The target is PurS, a small bacterial subunit of phosphoribosylformylglycinamidine synthase, an enzyme of purine biosynthesis. The site combines a strand with an acidic helix, and the binder is a nanobody.

Target sequence: MKKAFVKVMLKEEVLDSQGKAVLSVLKSSGYNNVKDVRIGKYIELTIDLDILNKSAEGKTYTMEEEIEEISGKILSNPLIEEFNIEIKNKK

Starting nanobody: QVQLVESGGGSVQAGGSLRLSCVASGDTSYVLTMGWFRQAPGKEREGVAALGVASGRTYYADSVKGRFTVSLDNAKNTVYLQMNSLKPEDTALYYCAASRYISRKVFDQGIYNYWGQGTQVTVSA

Folding the sequences together gives this model.
Amino acid sequence: MKKAFVKVMLKEEVLDSQGKAVLSVLKSSGYNNVKDVRIGKYIELTIDLDILNKSAEGKTYTMEEEIEEISGKILSNPLIEEFNIEIKNKK
Amino acid sequence: QVQLVESGGGSVQAGGSLRLSCVASGDTSYVLTMGWFRQAPGKEREGVAALGVASGRTYYADSVKGRFTVSLDNAKNTVYLQMNSLKPEDTALYYCAASRYISRKVFDQGIYNYWGQGTQVTVSA
Repeated sequence: MKKAFVKVMLKEEVLDSQGKAVLSVLKSSGYNNVKDVRIGKYIELTIDLDILNKSAEGKTYTMEEEIEEISGKILSNPLIEEFNIEIKNKK
Repeated sequence: QVQLVESGGGSVQAGGSLRLSCVASGDTSYVLTMGWFRQAPGKEREGVAALGVASGRTYYADSVKGRFTVSLDNAKNTVYLQMNSLKPEDTALYYCAASRYISRKVFDQGIYNYWGQGTQVTVSA
């Protein structure tokens, strides 16, 4: 089994209304040194490499390419969000 | 920790070619993206080219498309930047960078965890 970690954030230019609400609570609670809050998703994928034994027709289609496809098409909305993927080889 | 050592810089006339090399050493098993950046005097550092280590997918700044080629030799842990049809505007200190992340914002310097010391490229008119 291998784990991939996908962080999904709104693009910088997109208004983060949830982050603004959290910032307001922080200010009313006395944390005035916090100047911005941005909220995203942290998604852990557990991948069984034995089930992916069908590769695309001798092409260099890798697990990393598949995770990138999933992240861009399913785990995020590419119009308003961006993602970063980390893959750990140990554990 | 990952160490990156660039080489291959130098002086050439406009229209000439250079090939930069970047040797990665240390714990490279976590490196997922390699990038080349450059900084001209008085300017901010900018992305030039990048490569996904596993996928082999390449990315280029518009200013270098068709002239520069990034490639990887996994056996040597070495990434190359082949620079053809060089222009005086390509004069800069060129940096190799490595990231533990796969990202489509490959020229966002914030995704890069490790940086080389840089190698100078000078293109005379």

Numbering is sequential along each chain and follows no antibody scheme. The target's helix presents E64, E65 and E68, its strand runs from E82 to I87, and T62 and N89 lie in nearby loops. Every structure and outcome here is computed, and none has been confirmed by experiment. Each round mutates the baseline, the best nanobody so far.

Round 1 is A54→N + R104→G. In CDR2, A54 rests against target E64, while R104 in CDR3 pairs with target E68 and leans on F83. Predicted binding deteriorates. The variant has no reliable placement, so its contacts are unknown, but glycine may loosen CDR3 and asparagine may crowd the helix.

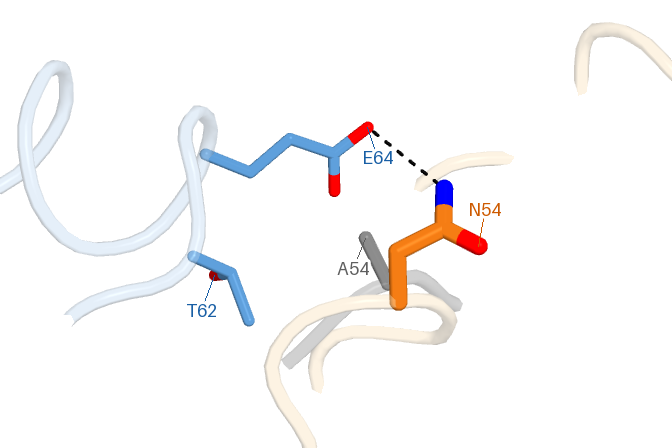
A54→N near target T62 and E64, with the old side chain gray, the new one orange and target residues blue. In every panel, a dashed line is a polar contact in that particular model; the text goes by what most predictions agree on, which may be fewer bonds.

Round 2 is Y30→D + A54→V + K105→L. Y30 in CDR1 grazes target I87 and N89, A54 meets E64, and K105 in CDR3 forms a salt bridge with E82. Modeling suggests that the binder loses affinity. No pose is trustworthy, though leucine offers a carboxylate no polar partner, and position 54 may have little spare room.

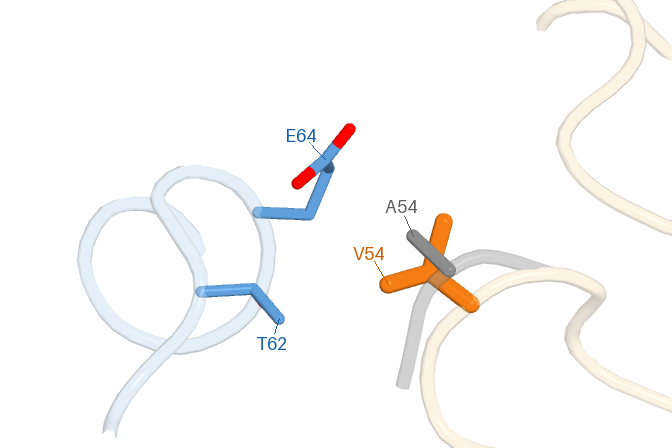
A54→V near target T62 and E64.

Round 3 is S29→L + Y101→R. S29 in CDR1 makes a backbone hydrogen bond to target N89, and Y101 in CDR3 lies against E86. The computed result is a loss relative to the baseline. The complex is too uncertain to show why, but adding a positive charge beside a glutamate evidently guarantees nothing.

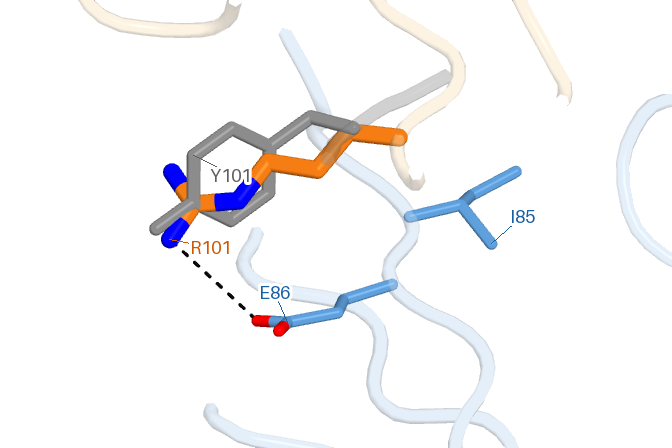
Y101→R beside target I85 and E86.

Round 4 is L32→I + I102→V. L32 in CDR1 contacts target I87. I102 in CDR3 sits among target E64, E68 and I85, and its backbone hydrogen-bonds to that of I85. Binding is predicted to weaken, with no convincing pose. Both mutations are conservative, so shape may matter: valine may underfill the space between helix and strand.

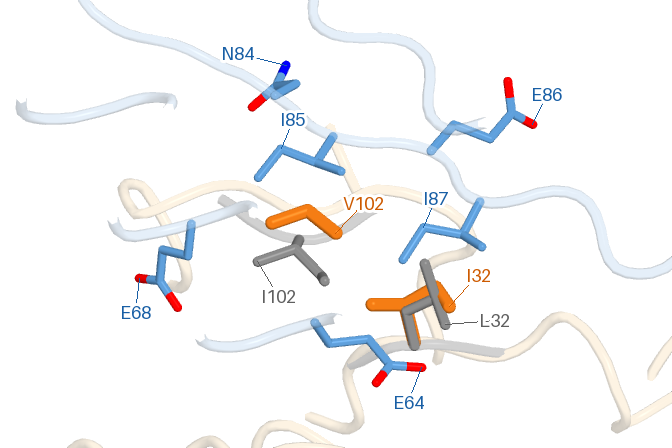
I102→V and L32→I laid onto the baseline pose, with target E64, E68 and N84 to I87.

Round 5 is S55→G + Y101→I + R104→S. S55 in CDR2 touches target E65, Y101 covers E86, and R104 spans E68 and F83. The model has the binder gaining affinity, and all three mutations enter the baseline. G55 only brushes target T62 and E65, but I101 extends along N84, I85 and E86. S104 stays against F83, pairing with it backbone to backbone and adding another hydrogen bond to its main chain. Meanwhile, binder R57 and Y59 pick up contacts with target E68. Closer pairing of CDR3 with the strand plausibly outweighs the lost salt bridge, though no mutation can be credited alone.

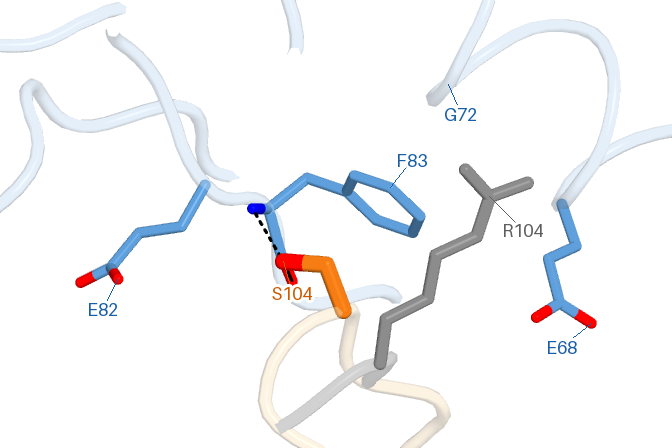
R104→S with target E68, G72, E82 and F83.

Round 6 is Y59→W + S104→Y + K105→D. Y59 in CDR2 hydrogen-bonds to target E68, S104 holds the F83 backbone, and K105 pairs with E82. The prediction is a large loss against the baseline, without a dependable pose. Tryptophan lacks the hydroxyl, tyrosine may be too bulky at 104, and aspartate probably repels E82.

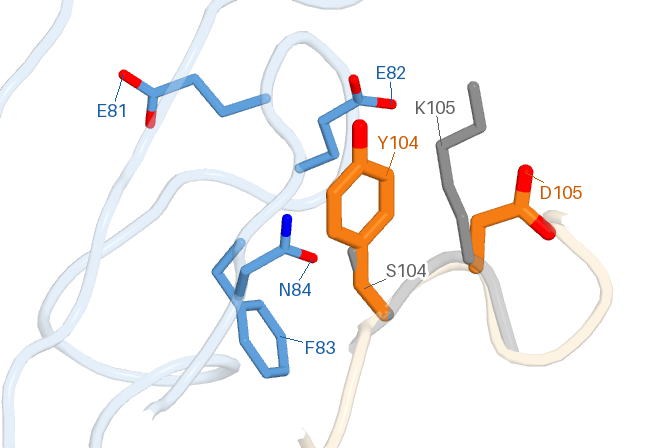
S104→Y and K105→D laid onto the baseline pose, with target E81 to N84.

Round 7 is R100→Y + I101→Q + I102→M, all in CDR3. R100 skims target I85, I101 lines N84 to E86, and I102 lies between helix and strand. Predicted binding declines. Y100 makes only glancing contact and M102 keeps the isoleucine's partners, but Q101 reaches only target E86, and binder R57 lets go of E68. The thinner coverage of both strand and helix may explain the drop.

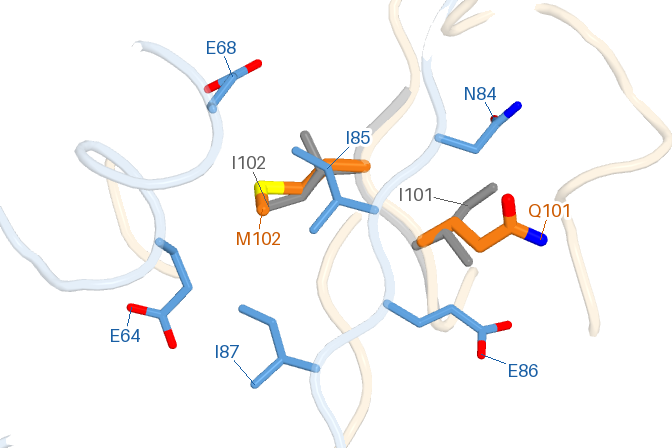
I102→M and I101→Q with target E64, E68 and N84 to I87.

Round 8 is R57→Y + I102→T. R57 in CDR2 forms salt bridges with target E68 and E69, and I102 contacts E64, E68 and I85. Modeling suggests a steep fall in affinity and yields no credible placement. Removing a positive charge beside the acidic helix could be costly, as could making the central side chain smaller and polar.

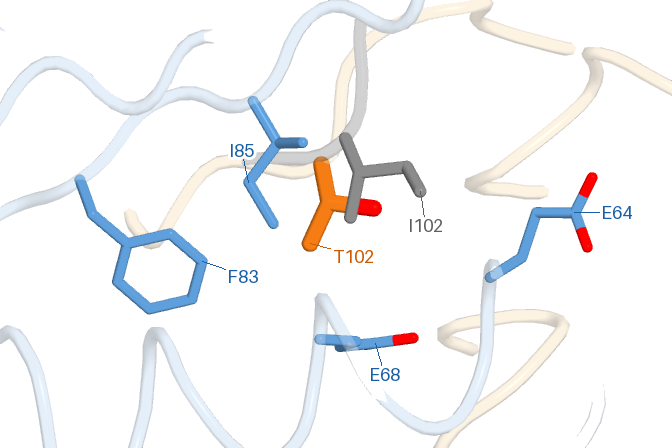
I102→T among target E64, E68, F83 and I85.

Round 9 is Y30→E + S104→A. Y30 has no stable partner in this baseline, whereas S104 is hydrogen-bonded to target F83. The computed outcome is far below the baseline, and the pose is unresolved. Alanine is serine without its hydroxyl, which hints that small size is insufficient at 104, although the new glutamate may also be unwelcome near an acidic target.

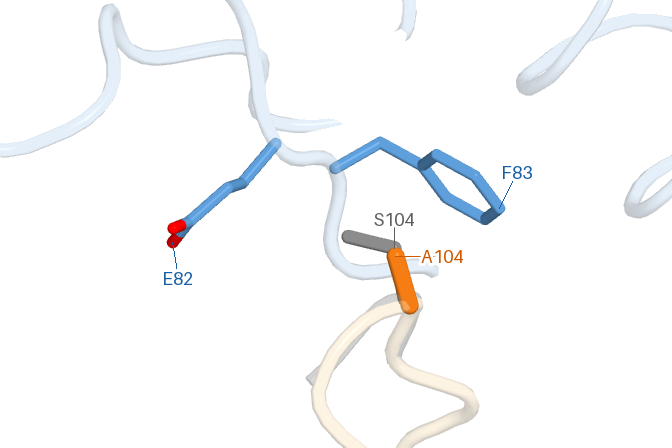
S104→A beside target E82 and F83.

Round 10 is G52→R + R100→K. G52 in CDR2 makes no lasting contact, and R100 only skims target I85. Predicted binding improves, and the pair is carried forward. R52 forms a salt bridge with target E68 as binder R57 releases it, and A54 gains contact with target T62. K100 remains peripheral. Position 52 may simply be a better place from which to reach E68.

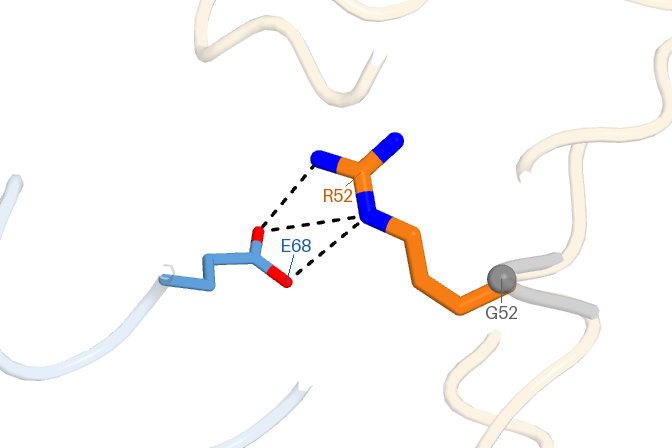
G52→R with target E68.

Round 11 is Y59→R + I102→H. Y59 hydrogen-bonds to target E68, and I102 fills the space beside I85. In the model, the binder loses much of its affinity and finds no settled position. A flat, polar imidazole may fit poorly where isoleucine sat, and another arginine could crowd binder R52.

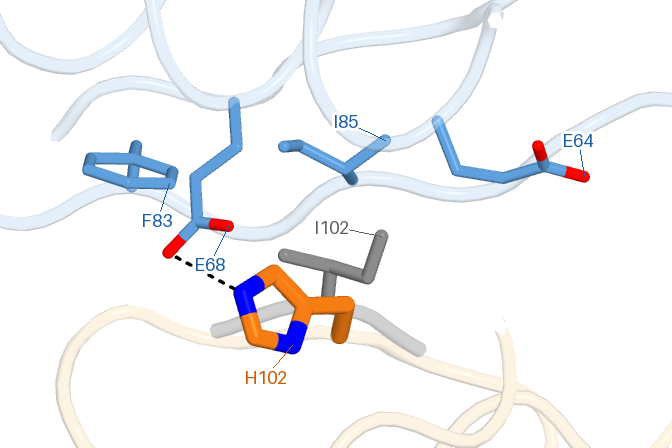
I102→H among target E64, E68, F83 and I85.

Round 12 is S103→A + S104→P. Both CDR3 serines hydrogen-bond to the backbone of target F83, and S103 also bonds to N84. The result is a large predicted loss. There is no reliable pose to inspect, but both hydroxyls are gone and proline has no amide hydrogen to donate, so pairing with the strand probably suffers.

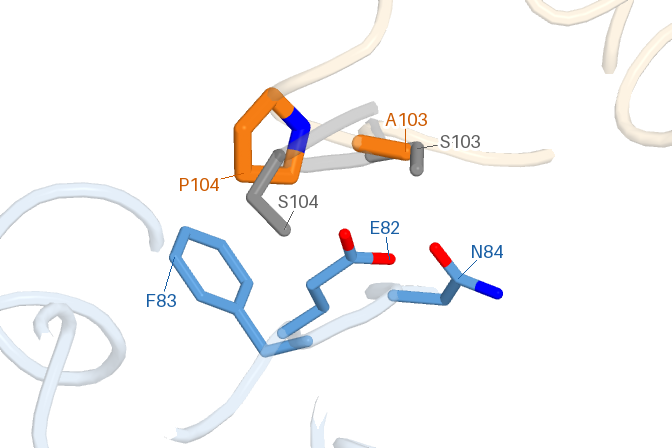
S104→P and S103→A along target E82, F83 and N84.

Round 13 is Y30→D + K105→S. Y30 has no steady partner, and K105 lies against target E82 in a salt bridge. Predicted binding remains comparable, and the baseline stays. D30 gains a hydrogen bond to target N89, while S105 keeps one to E82. Either both mutations are nearly neutral, or a gain at one offsets a loss at the other.

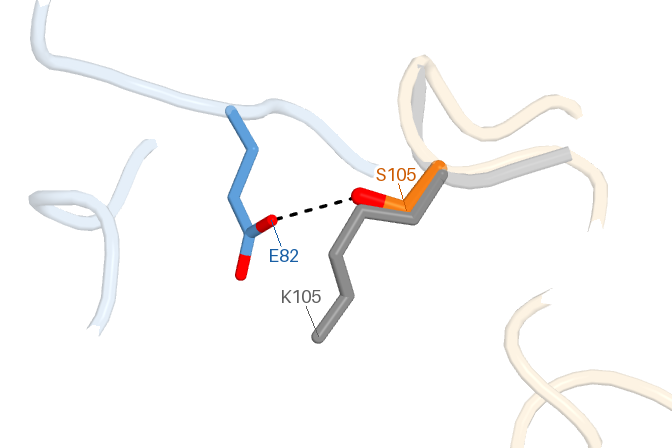
K105→S beside target E82.

Round 14 is Y30→D + L32→R. Y30 is again free of steady contacts, and L32 rests on target I87. Modeling suggests that the binder gains affinity, and both mutations join the baseline. D30 bonds to target N89. R32 keeps the I87 contact, hydrogen-bonds to its backbone and forms a salt bridge with E64. Arginine seems well suited here, with a stalk that can stand in for leucine and a tip that reaches the helix, but it is never tested without D30.

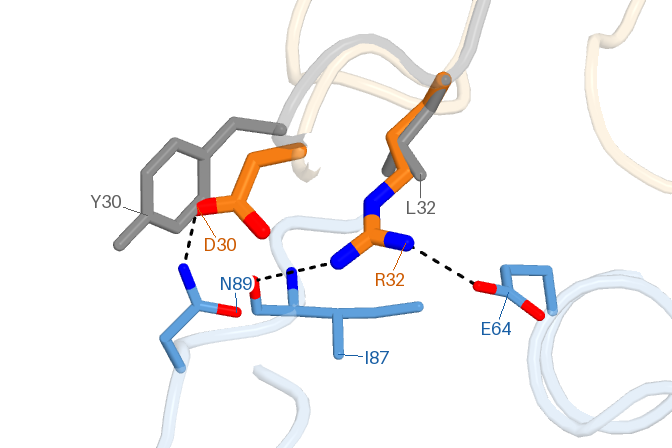
L32→R and Y30→D with target E64, I87 and N89.

Round 15 is R57→K + I101→Y. R57 now has no stable target contact, and I101 lies on target N84 and E86. The computed result is parity, so neither is kept. K57 is equally idle, and Y101 covers the same residues. Binder S29 and R32 gain bonds to target N89 and K100 pairs with E86, while S103 loses its bond to N84. These shifts apparently amount to little.

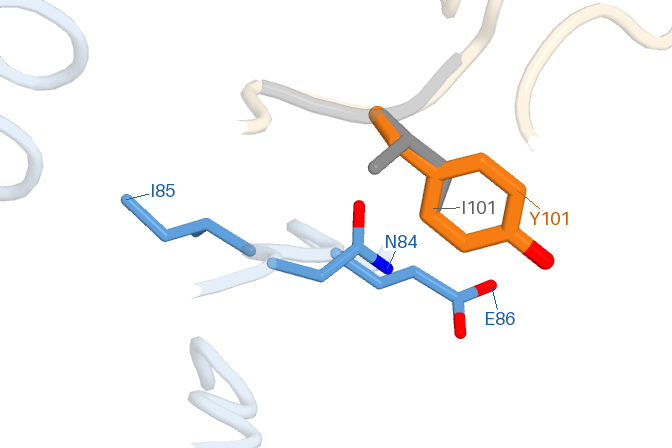
I101→Y over target N84, I85 and E86.

Round 16 is D30→Y + I101→W. D30 hydrogen-bonds to target N89, and I101 contacts N84 and E86. Predicted binding deteriorates sharply. Y30 finds no partner, W101 lies on target I85 and E86, and binder R32 no longer packs against I87. The lost hydrogen bond and the bulky indole could each help unseat CDR1.

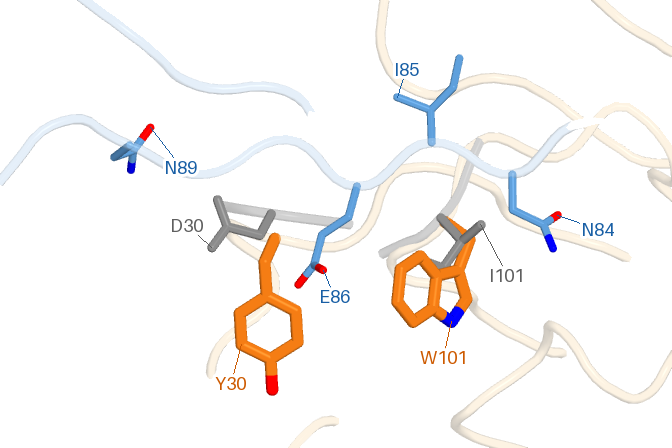
I101→W and D30→Y with target N84, I85, E86 and N89.

Round 17 is D30→H + I102→Y + K105→R. D30 bonds to target N89, I102 contacts E64, E68 and I85, and K105 pairs with E82. The model predicts a major loss of affinity. R105 preserves the salt bridge, but H30 only grazes N89. Y102 keeps its backbone bond while trading target E68 for I87, and binder R32 loses its E64 salt bridge and I87 packing. The ring may be intruding on the arginine's space.

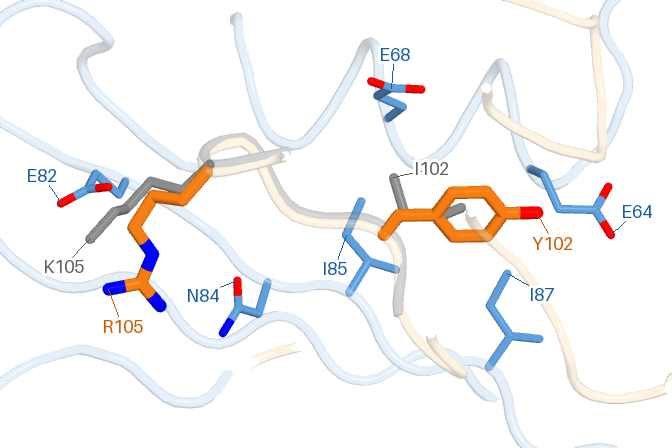
I102→Y and K105→R with target E64, E68, E82, N84, I85 and I87.

Round 18 is K100→R + S104→R. K100 has slight contact with target I85, and S104 bonds to the F83 backbone. The prediction is a loss relative to the baseline. R100 gains a salt bridge with target E86, but R104 merely leans on F83 without the hydrogen bonds, and binder R32 comes near the like-charged target K2. The strand pairing appears to be worth more than the new ion pair.

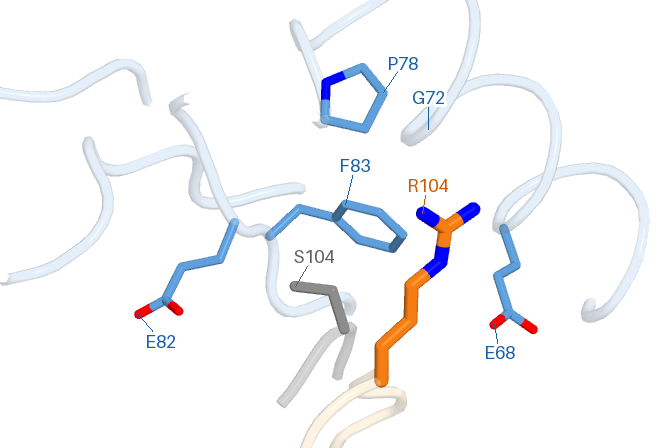
S104→R with target E68, G72, P78, E82 and F83.

Round 19 is I102→T + S103→D. I102 touches target E64, E68 and I85, and S103 bonds to F83 and N84. Predicted binding weakens greatly. T102 loses E64, and D103 keeps only the N84 bond. Binder R52 settles against E68, but R32 and I101 lose their packing on the strand. A smaller side chain at 102 and a carboxylate near an acidic surface probably loosen the interface together.

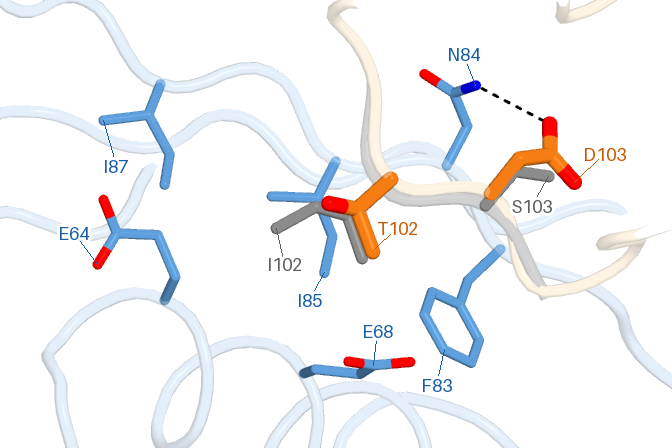
I102→T and S103→D with target E64, E68, F83, N84, I85 and I87.

The best design is that of round 14, carrying Y30→D + L32→R + G52→R + S55→G + R100→K + Y101→I + R104→S. It is predicted to bind far better than the starting nanobody, with moderate confidence in the modelled interface.

Final nanobody: QVQLVESGGGSVQAGGSLRLSCVASGDTSDVRTMGWFRQAPGKEREGVAALRVAGGRTYYADSVKGRFTVSLDNAKNTVYLQMNSLKPEDTALYYCAASKIISSKVFDQGIYNYWGQGTQVTVSA

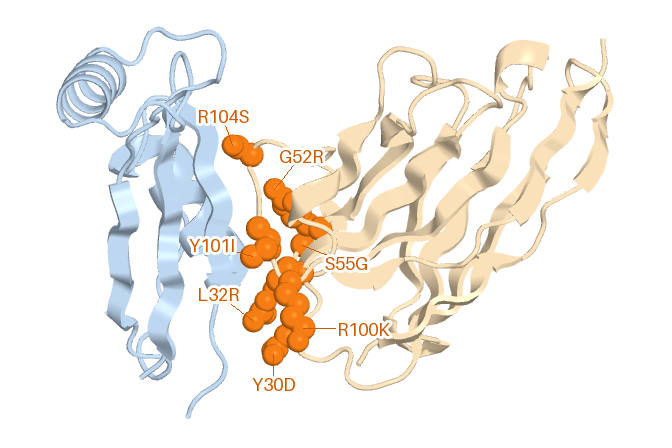
The final complex, with the target pale blue, the binder pale orange and side chains that differ from the start as orange spheres.

Against this target, the predictions favor a CDR3 that pairs closely with the strand. Binder I102 sits between strand and helix and bonds to the I85 backbone, while serines at 103 and 104 hydrogen-bond to target F83 and N84. Position 101 accepts isoleucine or tyrosine over N84 and E86. Lysine at 105 meets target E82, though serine may suffice.

Around that core, the models favor well-placed charges: arginine at 32 for target E64 and I87, arginine at 52 for E68, and aspartate at 30 to hydrogen-bond with N89. A small alanine at 54 fits against target T62 and E64.

The predictions argue against replacing I102 or either serine, against tryptophan at 101, and against acidic side chains at 103 or 105. Because the mutations always come in combination, these preferences are inferences. Positive charge alone is not enough in these models, and seems to help where it reaches a glutamate while leaving the strand pairing intact.